User: The target is a DUF6388 family protein from an unclassified Pseudomonas, possibly just one domain of it. What is the site like for this 92-residue minibinder?

Target: MYGSNNVSQKALLKFIAQRPWIVQQLKALKVRPVDSRAALDDDQVFHISRLIDDEASAAGMASWELMLILESDSPSDLRELQIKAHQELAEMVDMEWHDYCQLNGLDFK

Starting binder: KKKMKKFVRKLRKQMRRFMKIFRKLKDDDDDDDDDDDDDEDDEEELEEILEEIGEIIIDFGYDFPNGDHILKEFFLKDFYKNLQKNVAKVIA

Advisor: The site is mostly helical, with hydrophobic target residues such as Trp64, Met67, Leu89, Val93 and Leu103 among polar and acidic ones. The binder meets it with helices 1 and 3. All structures and binding effects here are computed estimates, untested by experiment.

User: Do F22L, K72Y, F75V and L76S together cost us any binding?

Advisor: Yes, predicted binding falls sharply, so the starting binder remains the working design. Binder Phe22 originally rests on target Leu103, and Phe75 against target Trp64, Leu68, Ala85 and His86, while positions 72 and 76 contribute little. Shrinking both rings plausibly removes hydrophobic support, but the variant has no reliable placement to inspect.

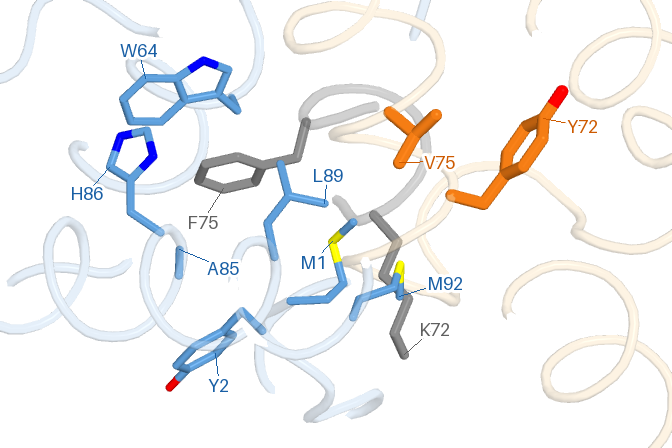
F75V and K72Y overlaid on the earlier pose near target Trp64, His86 and Met92, with old side chains gray, new ones orange and target residues blue. These views use one predicted model apiece and draw its polar contacts as dashes; some don't hold up in repeat predictions, and the text doesn't count them.

User: How does binding shift, if at all, with M15I?

Advisor: It doesn't shift appreciably in the prediction, and Met15 stays. Either side chain in helix 1 touches target Val93, suggesting that this contact accepts a flexible or a branched hydrophobic group.

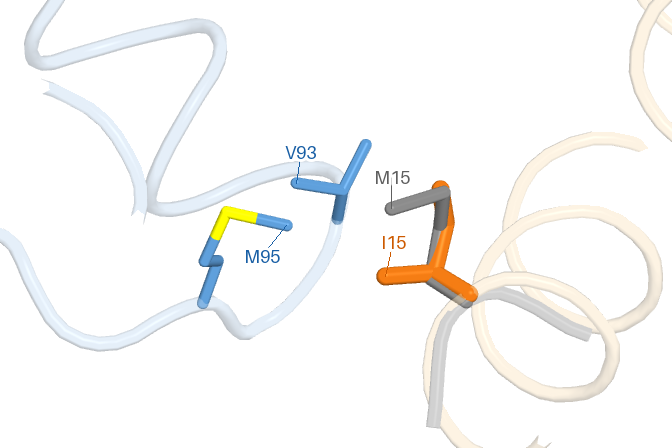
M15I beside target Val93 and Met95.

User: Is the K77R variant stronger or weaker than the working design?

Advisor: Stronger, as modeled, and it becomes the working design. Lys77 in binder helix 3 has no consistent partner, whereas arginine forms a salt bridge with target Asp53. The charge is unchanged, so arginine's longer reach and broad guanidinium group probably matter.

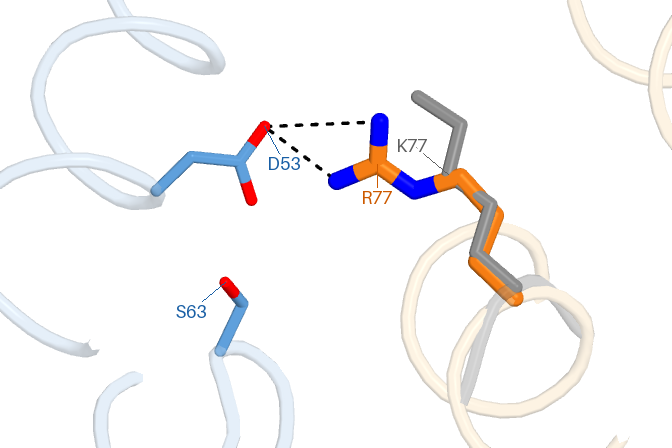
K77R with target Asp53 and Ser63.

User: Would you expect F7Y, R12K, L76F and N86K to loosen the binder's hold?

Advisor: Yes, the predicted hold loosens, and none is kept. Binder Arg12 hydrogen-bonds to the backbone of target Glu91 and Met92, and binder Asn86 to that of target Leu103. The lysines stay in contact but lose those bonds. Binder Tyr7 gives up a faint contact with target Met92, while Phe76 gains one. The missing bonds are a plausible cause, though no substitution is isolated.

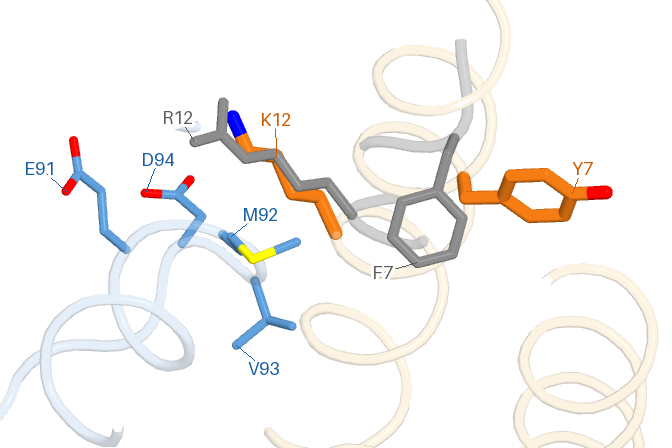
R12K and F7Y near target Glu91, Met92, Val93 and Asp94.

User: Suppose R23K and L71F are present. Does it become a poorer binder?

Advisor: No, it is predicted to be a better one, and both join the working design. Binder Lys23 preserves arginine's salt bridge with target Asp99. In helix 3, Phe71 retains leucine's contacts with target Trp64, Met67 and Leu68, reaches Ala85, and hydrogen-bonds through its backbone to Ser8. The ring may fill this hydrophobic patch better, but the pair shares the credit.

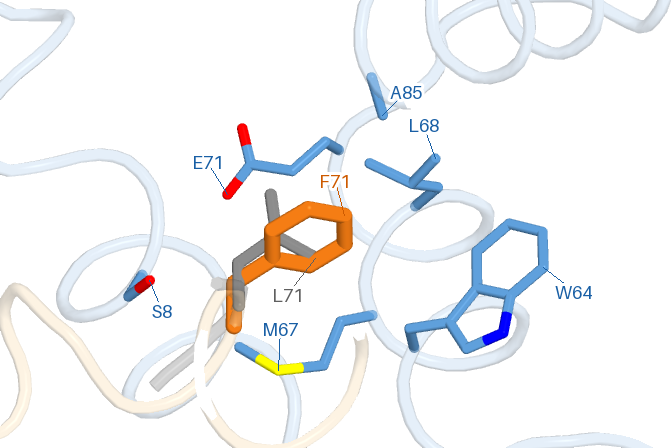
L71F among target Ser8, Trp64, Met67, Leu68 and Ala85.

User: Is there a binding cost to D68P, H69Y, I70L and F75M?

Advisor: Yes, some binding is lost in the model, so the set is dropped. In the binder's loop, Pro68 gains contact with target Asn5 and Ser8, while Tyr69 remains peripheral. Met75 keeps phenylalanine's partners. Binder Leu70 still meets target Leu12 and Ser49 but loses isoleucine's contacts with Val45 and Met67, which may contribute.

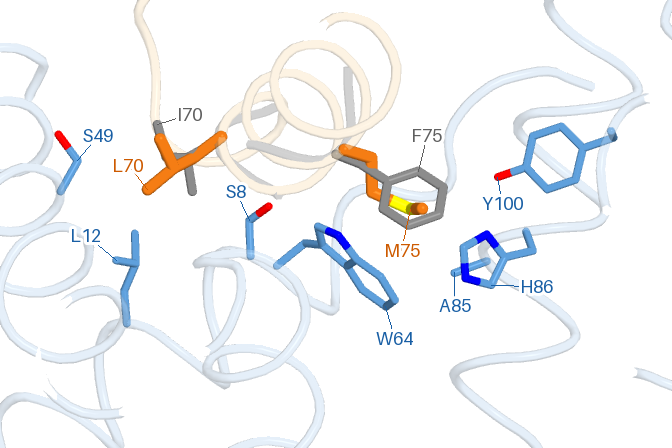
F75M and I70L with target Leu12, Ser49, Trp64 and His86.

User: Which way, if any, does binding move with L11A, K23E, K26L and F71W?

Advisor: Steeply downward in the prediction, and all are discarded. No dependable pose emerges, so the reasons are inferred. Binder Ala11 shortens a side chain touching target Val93, Glu23 puts a like charge by target Asp99, and Trp71 may crowd phenylalanine's space. The replaced Lys26 only brushes target Gln102.

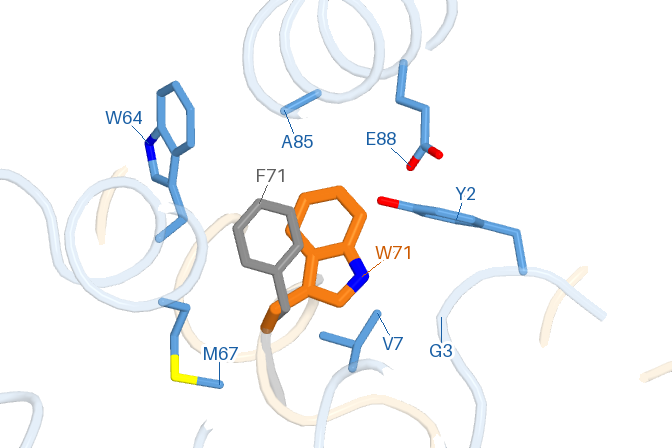
F71W near target Val7, Trp64, Met67 and Ala85.

User: Is F75M alone stronger or weaker than the working design?

Advisor: Neither, it is predicted to be about on par, and Phe75 stays. Methionine meets the same target residues, Trp64, Ala85, His86 and Leu89, so a ring seems unnecessary here. This points to the substitutions at 68 to 70 in the earlier loss that included F75M.

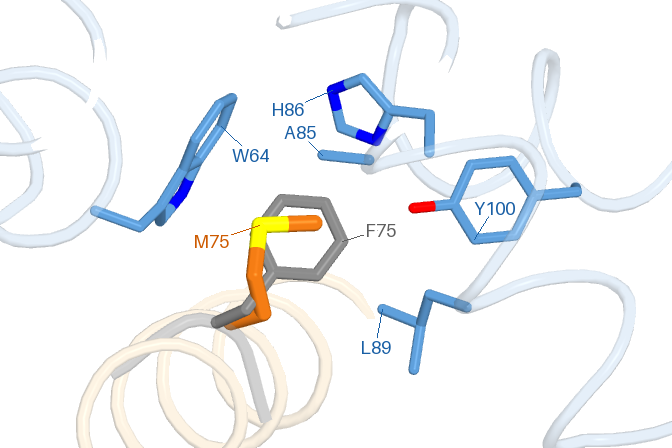
F75M against target Trp64, Ala85, His86 and Leu89.

User: Would G67V loosen the hold?

Advisor: No, the modeled hold is essentially unchanged, and it isn't adopted. Valine turns the loop glycine's glancing contacts with target Ser8, Gln9 and Val45 into closer packing, and its backbone bonds to Ser8. However, binder Phe71 loses its own Ser8 bond and binder Ile70 leaves target Leu12, so gains and losses may cancel.

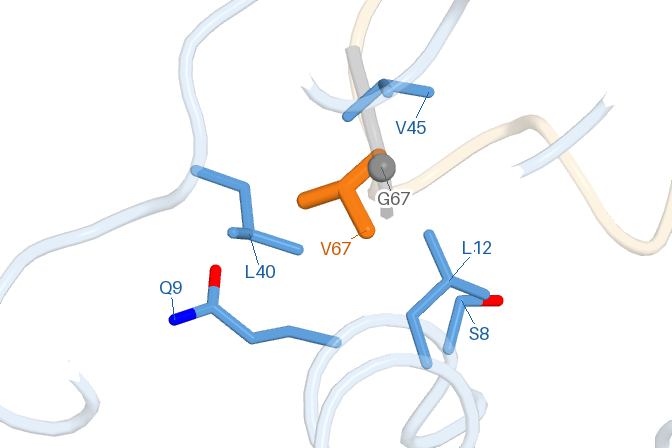
G67V near target Ser8, Gln9, Leu12 and Val45.

User: Suppose we have G67T, D68S, F71W and F74I. Is the binder poorer?

Advisor: Yes, much poorer by prediction, so the working design stands. Binder Phe74 spans target Ser49, Ile52, Asp53, Ser63, Trp64 and Met67, but isoleucine reaches only Ser63. Binder Trp71 moves into much of that space, leaving target Trp64, Leu68 and Ala85. In the loop, Thr67 shifts to target Phe46 and Ser68 makes little contact. The rearrangement suggests that the original pair of rings fits better.

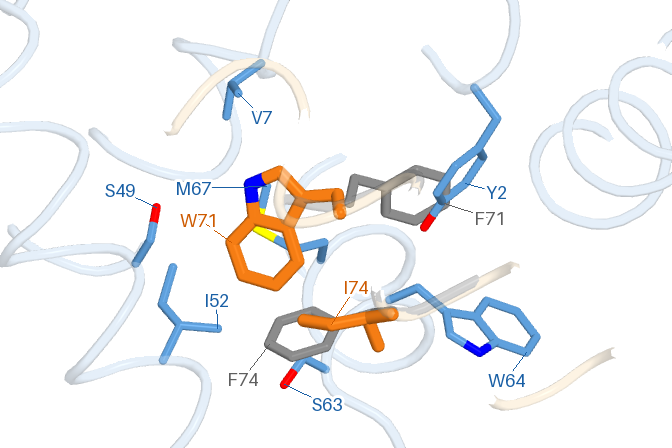
F71W and F74I, with the old binder overlaid on the new pose, near target Ser49, Ile52, Ser63 and Met67.

User: Do V8L and F74Q cost us anything?

Advisor: Yes, the computed loss is large, and neither is kept. Binder Leu8 touches target Met92 just as valine does. Binder Gln74 hydrogen-bonds to the backbone of target Ser63 and Trp64 but abandons Ser49, Ile52, Asp53 and Met67. Binder Asp68 also ends up near the like-charged target Asp42. Polar bonds seem a poor exchange for the ring's broad packing.

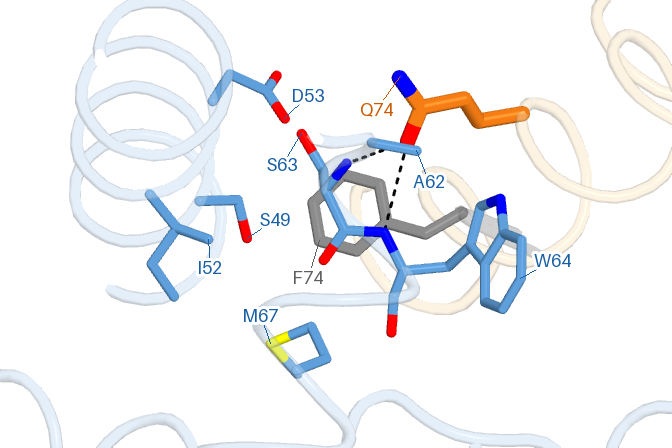
F74Q among target Ser49, Ile52, Ser63, Trp64 and Met67.

User: How does binding shift with L11Q, F22Y, F75Y and L83V?

Advisor: It is predicted to drop a long way, and the set is rejected. Binder Leu11 normally covers target Val93, Phe22 and Leu83 cover target Leu103, and Phe75 lies by target Trp64 and Leu89. Making these contacts more polar or smaller could weaken them, but without a trustworthy pose the cause stays uncertain.

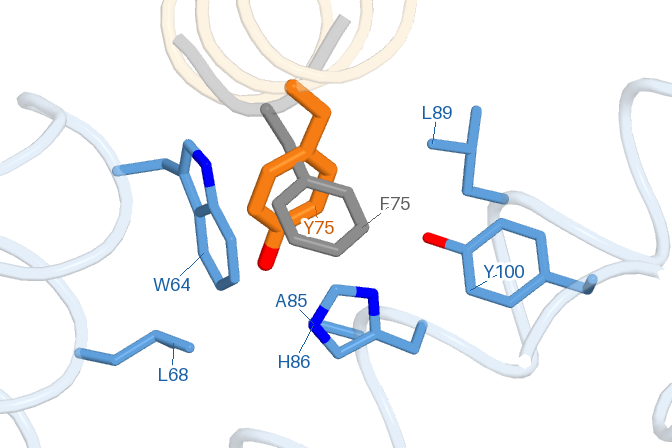
F75Y near target Trp64, Ala85, His86 and Leu89.

User: Is M19V with F75M stronger or weaker?

Advisor: About level in the prediction, so neither is adopted. Binder Met19 in helix 1 reaches target Met95, Asp99 and Leu103, whereas valine only grazes Met95. Binder Met75 keeps its neighbors except target His86. New contacts from binder Phe79 to target Val93 and Leu103 may compensate.

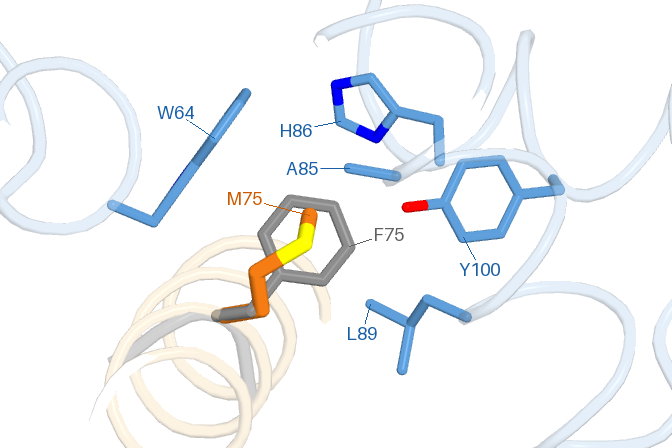
F75M beside target Trp64, Ala85 and Leu89.

User: Would you expect K26E, N66S, G67V and F75M to loosen the hold?

Advisor: No, they tighten it in the model, and all four enter the working design. Binder Glu26 loses lysine's faint contact with target Gln102, and Ser66, like asparagine, skims target Asp42 and Val45. Binder Val67 again nestles against target Ser8, Gln9 and Val45, while Met75 keeps phenylalanine's partners. Elsewhere, binder Phe79 gains target Val93 and binder Asn82 gains target Asn104. G67V and F75M are each neutral alone, so the benefit may come from the other two or from the combination. The contacts don't settle it.

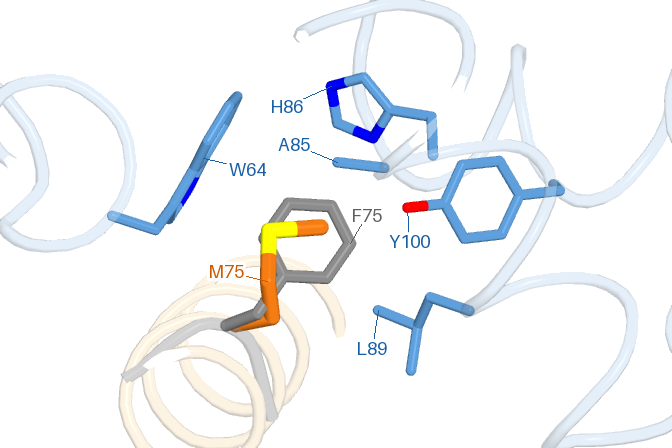
F75M with target Trp64, His86, Leu89 and Tyr100.

User: Suppose P65F and M75K are added. Does the binder get poorer?

Advisor: Yes, predicted binding declines, and both are left out. In the loop, Phe65 extends proline's contact with target Asp42 to Val45 and Phe46. Binder Lys75 gains a salt bridge with target Glu88 and a hydrogen bond to the Ala85 backbone, but loses His86 and Leu89. A charge may suit this largely hydrophobic spot poorly, or the loop may miss proline's rigidity.

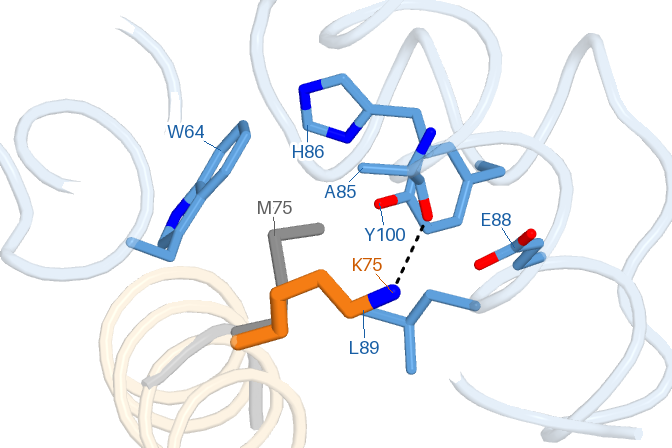
M75K near target Trp64, Ala85, Glu88 and Leu89.

User: Does Y62K cost any binding?

Advisor: No, modeled binding holds, and Tyr62 stays. Neither side chain at this position in binder helix 2 consistently touches the target, which probably explains the indifference.

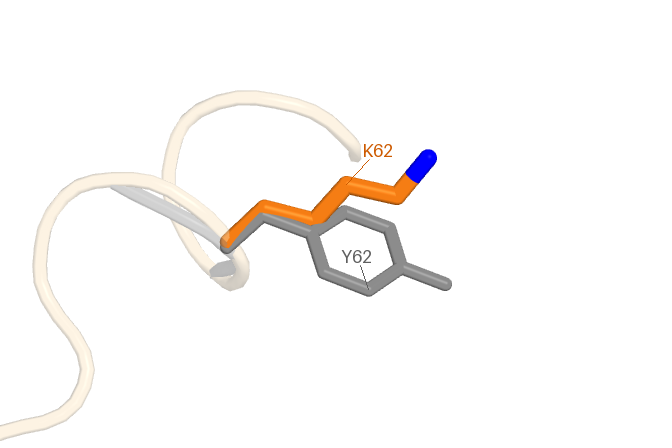
Y62K, with no target residue close enough to be drawn.

User: Which design is best overall?

Advisor: The one carrying R23K, K26E, N66S, G67V, L71F, F75M and K77R. It is predicted to bind far better than the starting binder, with a confidently modeled interface.

Final binder: KKKMKKFVRKLRKQMRRFMKIFKKLEDDDDDDDDDDDDDEDDEEELEEILEEIGEIIIDFGYDFPSVDHIFKEFMLRDFYKNLQKNVAKVIA

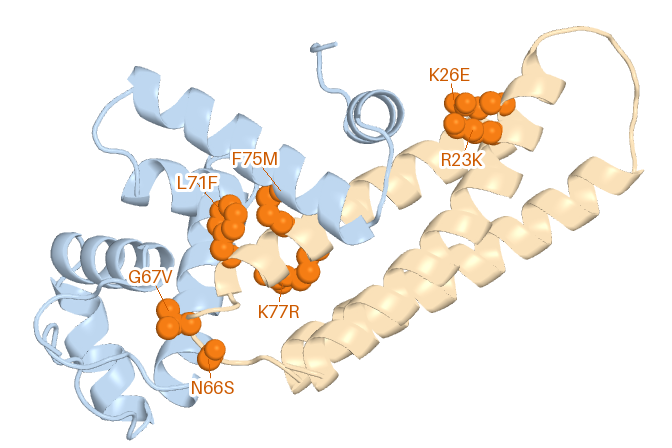
The final complex, target pale blue and binder pale orange, with side chains that differ from the start as orange spheres.

User: What does this target want from a binder?

Advisor: The predictions favor a hydrophobic face on binder helix 3, with phenylalanines at 71 and 74 around target Trp64 and Met67, methionine or phenylalanine at 75, and Phe79 against target Leu89 and Tyr100. Nonpolar side chains at binder positions 11, 15, 22 and 83 cover target Val93 and Leu103.

Around that core, they favor binder Arg77 opposite target Asp53, the clearest individual gain, along with a positive charge at 23 for target Asp99 and backbone hydrogen bonds from binder Arg12 and Asn86.

They disfavor tryptophan at 71, smaller or polar replacements at 74, and valine, tyrosine or lysine at 75. Those appear only alongside other substitutions, so each warning is tentative, but trading hydrophobic packing for new polar bonds does not pay off in these models.